Scientist: The target is ubiquitin-related modifier 1 homolog: MGSKETPDLKIILEFGAGAELLFGNIKKRQLSLNGAQKWTIAELLKWMHANILTERAELFIQGDTVRPGILVLINDTDWELLGELEYELQPNDNVLFISTLHGG

The starting nanobody, numbered sequentially along its chain, is: QVKLEESGGGLVQAGRSLRLSCAASEHLSSFFLMGWFRQAPGKERESVAVIRSKDGPTSYADSVKGRFTISRDNAKKTLYLQMNSLKPEDTAVYYCAAIDRGDDYTISWGQGTQVTVSS

Backbone model:
Amino acid sequence: MGSKETPDLKIILEFGAGAELLFGNIKKRQLSLNGAQKWTIAELLKWMHANILTERAELFIQGDTVRPGILVLINDTDWELLGELEYELQPNDNVLFISTLHGG
Amino acid sequence: QVKLEESGGGLVQAGRSLRLSCAASEHLSSFFLMGWFRQAPGKERESVAVIRSKDGPTSYADSVKGRFTISRDNAKKTLYLQMNSLKPEDTAVYYCAAIDRGDDYTISWGQGTQVTVSS
Repeated sequence: MGSKETPDLKIILEFGAGAELLFGNIKKRQLSLNGAQKWTIAELLKWMHANILTERAELFIQGDTVRPGILVLINDTDWELLGELEYELQPNDNVLFISTLHGG
Repeated sequence: QVKLEESGGGLVQAGRSLRLSCAASEHLSSFFLMGWFRQAPGKERESVAVIRSKDGPTSYADSVKGRFTISRDNAKKTLYLQMNSLKPEDTAVYYCAAIDRGDDYTISWGQGTQVTVSS
């Protein structure tokens, strides 16, 4: 019995108000995540920490979540309304991180 | 340049209420998000309440849920924060913010208004 090919989960990450500085100054990128796995925001944050966070992780992540000054929006809706870390990513989701730390 | 001006802060006893106002120089619908943030002495600025400008969904920090309500009056270009059942830990400078939908998601900040809650 052979394995089934599953398509990658494609999402868009966006960064605003300086958050991009922690990610190589790339403000918007498309990710292709392993589609054989279910992805919550918690799992996405771990992946980002391991794969694309270039330095100073303490400015973005606190414990298992984002720092309190980081706004997280999923398709323009604050993640607080969608289950935060437990929100399960869907194809073509746009996940936006806005840093409100240290200025405008 | 967007201008935001907060008012309504002051010294109040715990358990009492205050209403903060934020007058904007532009129509509120021109922003992506608006919100209230606060900074207590020695702490980083934190989100308190946010409203999506287009259709009005709101979100709140856990520490203020059930006590604070964000609202707006589009005709007066004014954002409000109703703060009920105030606690000493709510003492902070409160800032109004507006976030544009642009390449950088530029944040405009007001000067802040002090809220001091005494026991």

All structures and binding effects here come from computation rather than measurement.

The first candidate is F32P, in the binder's CDR1 loop, where the phenylalanine rests against target L73, D76 and L96. How does it fare?

Colleague: It ranks far worse than the starting design, and no reliable bound arrangement is predicted. Proline removes a broad aromatic surface and restricts the backbone, either of which could spoil the fit.

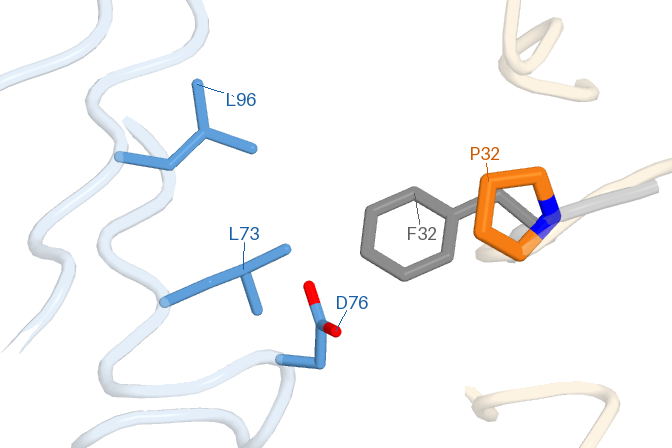
F32P beside target L73, D76 and L96, with the old side chain gray, the new one orange and target residues blue. Throughout, dashed lines are the polar contacts of just the one model drawn; some don't hold up in repeat predictions, and the text doesn't count them.

Scientist: What about Y105G in CDR3? The tyrosine hydrogen-bonds to target E14 and lies against E14, G16, L96 and I98.

Colleague: That ranks far lower than the start, with no dependable pose. Glycine probably leaves this patch of the target's strands uncovered, and it may loosen the loop too.

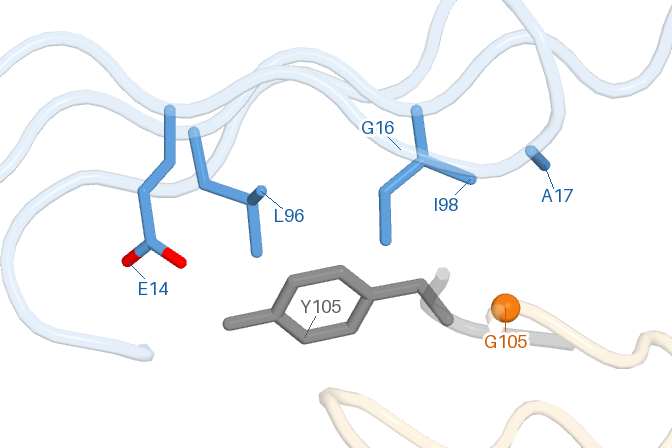
Y105G laid onto the earlier design's pose, with target E14, G16, A17, L96 and I98.

Scientist: In CDR1, L33A shortens a leucine that touches target L73. What happens?

Colleague: The candidate is far inferior by the score, and its placement on the target is uncertain. Alanine is presumably too short to preserve the hydrophobic contact between the leucines.

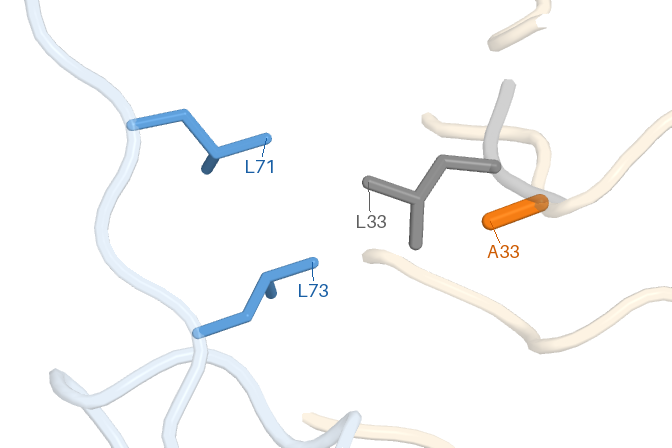
L33A with target L71 and L73.

Scientist: Y105V puts valine in place of the tyrosine that meets target E14, G16, L96 and I98. How does that compare?

Colleague: It ranks about the same, so the starting design stays. Valine still covers target G16, L96 and I98, and takes over from binder D104 in making a backbone hydrogen bond to target A17. The tyrosine's hydrogen bond disappears, while binder R101 gains a salt bridge to target E14. Nonpolar coverage, perhaps helped by these adjustments, seems sufficient without a ring.

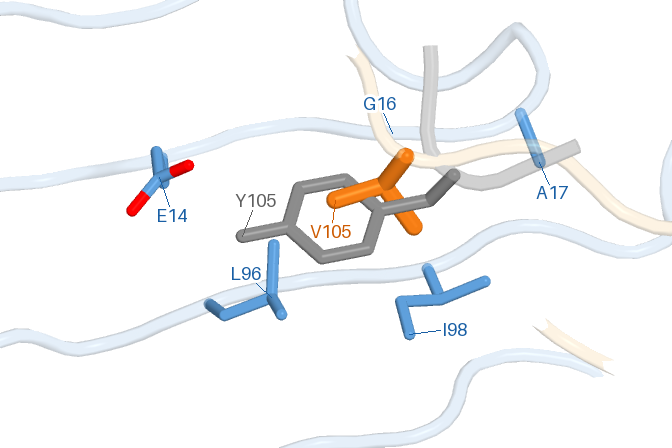
Y105V with target E14, G16, A17, L96 and I98.

Scientist: And Y105R, with arginine replacing the ring beside target E14, L96 and I98?

Colleague: It ranks far worse than the start and yields no trustworthy complex. Although arginine could in principle pair with target E14, its charge is probably poorly suited to the hydrophobic surface alongside.

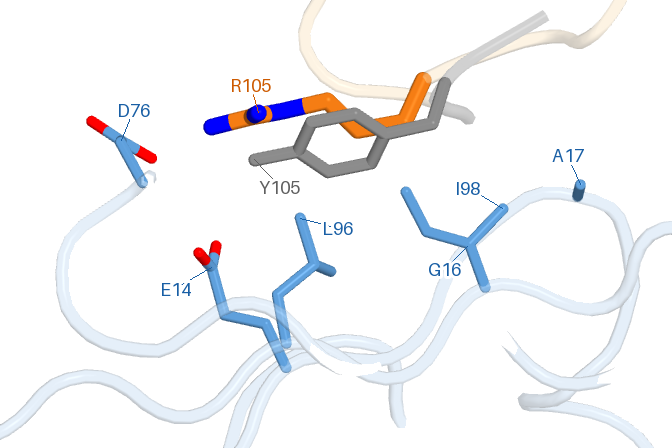
Y105R with target E14, G16, A17, D76, L96 and I98.

Scientist: F32M exchanges the CDR1 ring on target L73, D76 and L96 for a flexible, nonpolar chain. Where does it land?

Colleague: Far lower than the start. Methionine reaches target L73 and L96 but not D76, and binder K65 stops packing against target E80. Hydrophobicity alone appears insufficient here; the ring's flat, rigid shape probably matters.

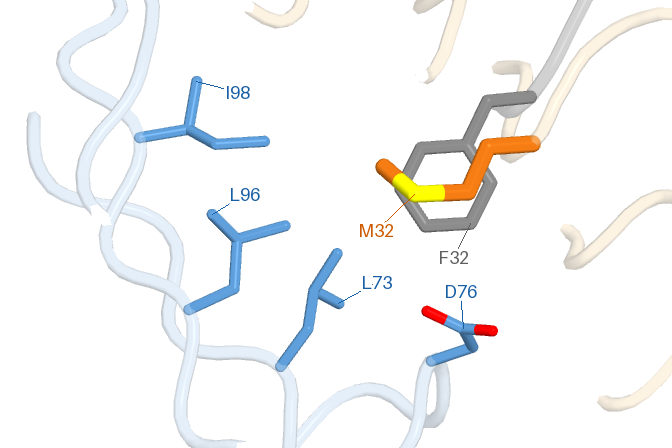
F32M with target L73, D76, L96 and I98.

Scientist: In CDR2, R52 hydrogen-bonds to target T77 and the backbone of D76. What does R52Y do?

Colleague: It ranks worse than the start. Tyrosine touches target L73 and D78 and hydrogen-bonds to D78, but the arginine's bonds are gone, and binder L33 loses its contact with target L73. The new interactions apparently fail to repay those losses.

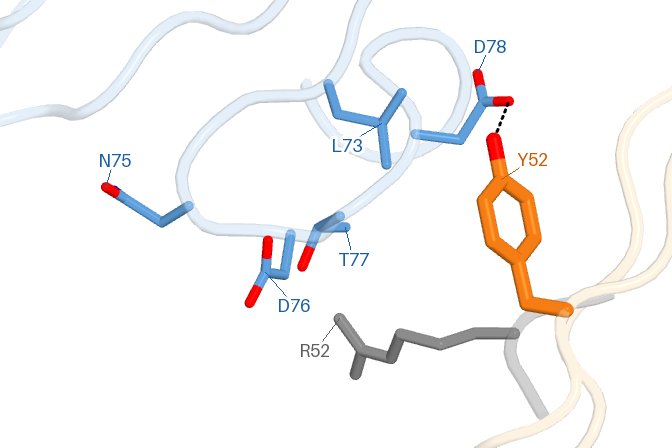
R52Y with target L73, N75, D76, T77 and D78.

Scientist: D103Y changes a CDR3 aspartate that only grazes target K27. What is the result?

Colleague: The ranking is essentially unchanged, and the mutation is not kept. Tyrosine finds no lasting contact, although neighboring binder D104 now leans against target K27. This position seems to contribute little directly.

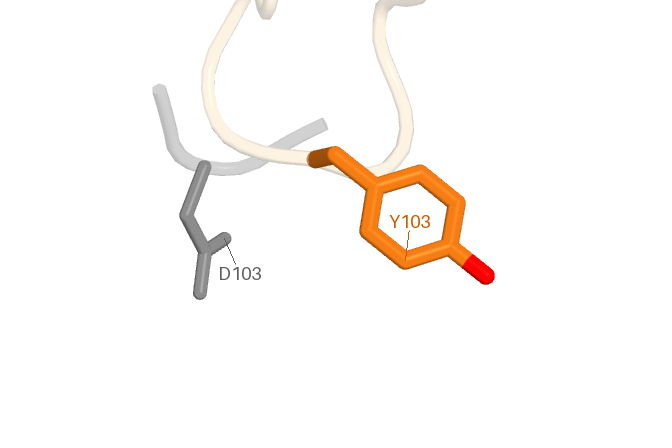
D103Y, with the old binder laid onto the new pose and no target residue close enough to draw.

Scientist: Also in CDR3, D100E lengthens an aspartate that has no steady contact with the target. How does it rank?

Colleague: Better than the start, making it the best design so far. Glutamate has no steady target contact either. Elsewhere, binder D104 loses its backbone hydrogen bond to target A17, and binder D62 comes near the similarly charged target E84. These contacts do not explain the gain.

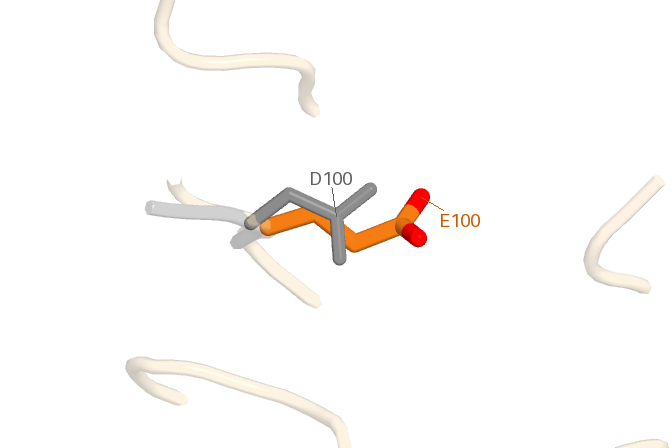
D100E, with no target residue near enough to show.

Scientist: With D100E carried forward, I107Y changes a CDR3 isoleucine that sits against target A17 and T100. What follows?

Colleague: This candidate is far inferior by the score. Tyrosine keeps the contact with target A17 but loses T100, and binder F32 comes away from target L96. The larger side chain may fit poorly and disturb packing beyond its own site.

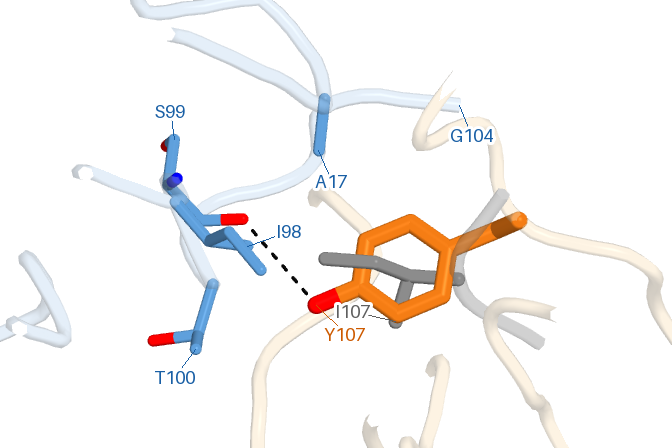
I107Y with target A17, I98, S99, T100 and G104.

Scientist: What about S29L, at a CDR1 serine with no consistent target contact?

Colleague: It ranks lower than the D100E design. Leucine does not engage the target either, so the contacts offer no explanation. An effect on the loop's shape is one possibility.

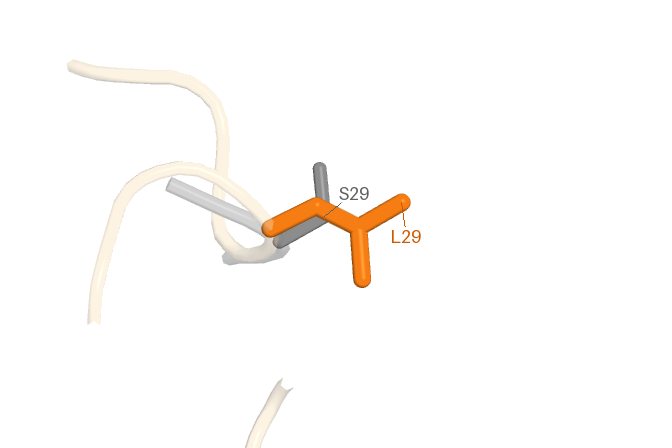
S29L, with no target residue within drawing distance.

Scientist: L33S puts a small polar residue in place of the CDR1 leucine touching target L73. How does that go?

Colleague: It ranks far worse than the best design so far, and no convincing pose emerges. Together with the alanine result, this suggests that the position needs enough nonpolar bulk to reach target L73.

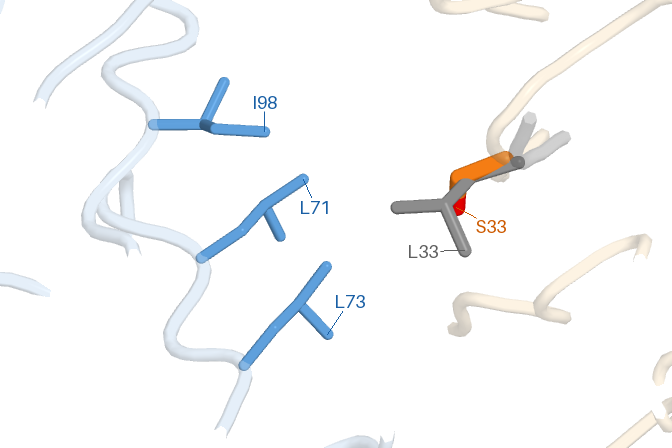
L33S with target L71, L73 and I98.

Scientist: I107F replaces the CDR3 isoleucine on target A17 and T100 with a ring that has no hydroxyl. What is the outcome?

Colleague: It ranks far lower than the D100E design. Phenylalanine touches target A17, I98 and T100, but binder I99 loses target I98, and binder S47 loses a backbone hydrogen bond to target P68. Both aromatic replacements disrupt other contacts, suggesting that a ring is too bulky here.

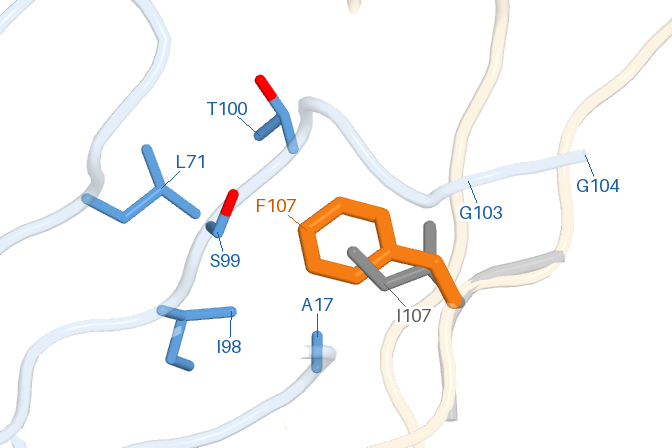
I107F with target residues including A17, L71, I98 and T100.

Scientist: In CDR2, V50 just brushes target L71 and D78. How does V50L compare?

Colleague: It ranks higher and joins D100E in the best design so far. Leucine settles against target L71, and binder S59 gains contact with target L81. The extra reach probably improves hydrophobic packing enough to offset two apparent costs: binder S47 loses its backbone bond to target P68, and binder D62 approaches the like charge of target E80.

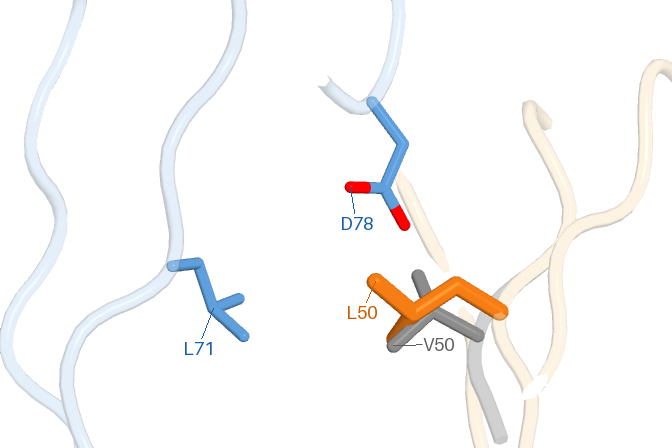
V50L with target L71 and D78.

Scientist: On D100E/V50L, F32N puts a small amide where the CDR1 ring meets target L73, D76 and L96. What happens?

Colleague: The result is far inferior by the score. Asparagine makes no stable target contact, and binder Y105 loses its hydrogen bond and packing with target E14, though binder I107 picks up target I98. The phenylalanine may both cover its own patch and help seat CDR3.

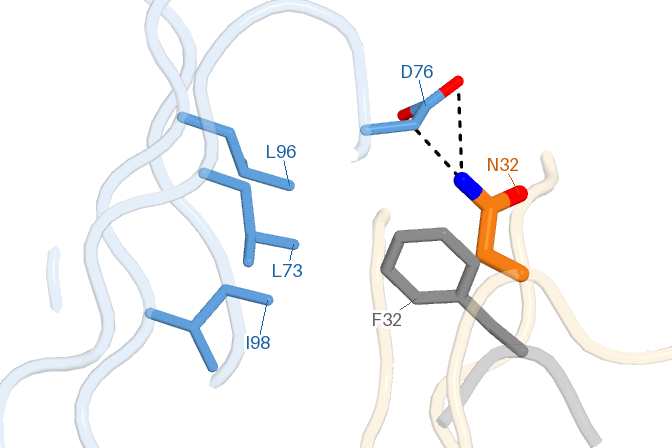
F32N with target L73, D76, L96 and I98.

Scientist: And Y105Q, replacing the CDR3 tyrosine on target E14, G16, L96 and I98 with glutamine?

Colleague: It ranks far worse than D100E/V50L. Glutamine still touches target G16, L96 and I98, and binder R101 gains a salt bridge to target E14, but binder F32 loses target L96. Valine makes similar contacts and holds its rank in the starting design, so a polar amide probably suits this surface less well than a nonpolar group.

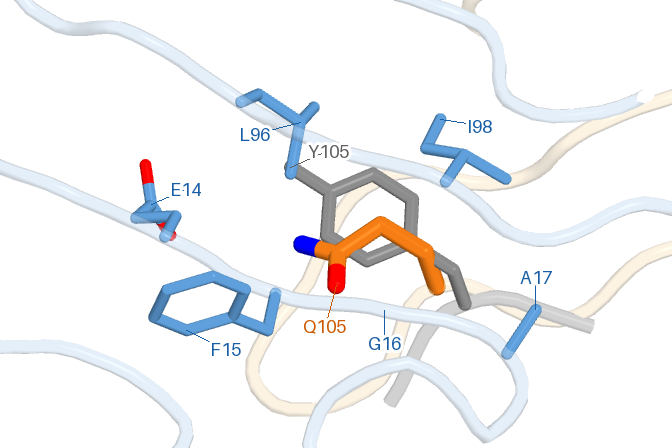
Y105Q with target E14, F15, G16, A17, L96 and I98.

Scientist: P57L changes a CDR2 proline that scarcely reaches target L81. Where does it rank?

Colleague: Higher than D100E/V50L, so it is kept. Leucine nestles against target L81, plausibly extending the hydrophobic interface on that helix. The gain comes even though binder S59 and K65 stop packing against target E80, and binder D104 sits near the similarly charged target E20.

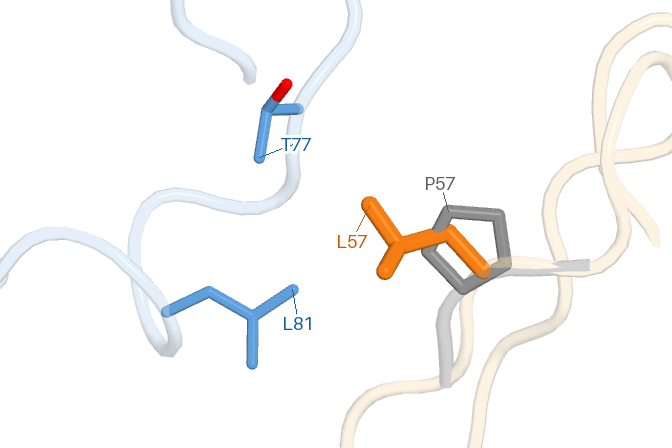
P57L with target T77 and L81.

Scientist: Which design is best overall?

Colleague: V50L/P57L/D100E, which ranks far better than the start and has a confidently predicted interface. Its sequence is: QVKLEESGGGLVQAGRSLRLSCAASEHLSSFFLMGWFRQAPGKERESVALIRSKDGLTSYADSVKGRFTISRDNAKKTLYLQMNSLKPEDTAVYYCAAIERGDDYTISWGQGTQVTVSS

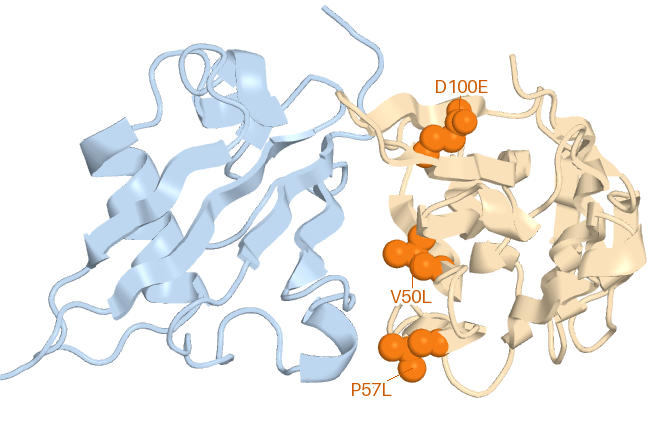
The whole final complex, with the target pale blue, the binder pale orange and the side chains of V50L/P57L/D100E as orange spheres.

Scientist: What does this target want from a binder?

Colleague: The predictions favor closely fitted nonpolar side chains over the target's strands, particularly L71, L73, L96 and I98. On the binder, that means phenylalanine at 32, leucine at 33, and tyrosine or valine at 105, with isoleucine at 107 meeting target A17 and T100. Leucines at binder positions 50 and 57 turn marginal contacts into packing against target L71 and L81. Glutamate is favored at binder position 100, for unclear reasons.

Around that core, hydrogen-bonding arginine is preferred to tyrosine at binder position 52. Binder F37, I99 and W109 add packing, while binder E44, K65, R101 and D104 form salt bridges with target R67, E80, D76 and K27, respectively, although no mutation here tests their importance.

In the binder, the predictions disfavor shrinking L33, giving up the ring of F32, placing glycine, arginine or glutamine at 105, introducing a ring at 107, or putting leucine at 29. They favor added hydrophobic bulk where it reaches a nearby nonpolar partner and leaves the central packing intact.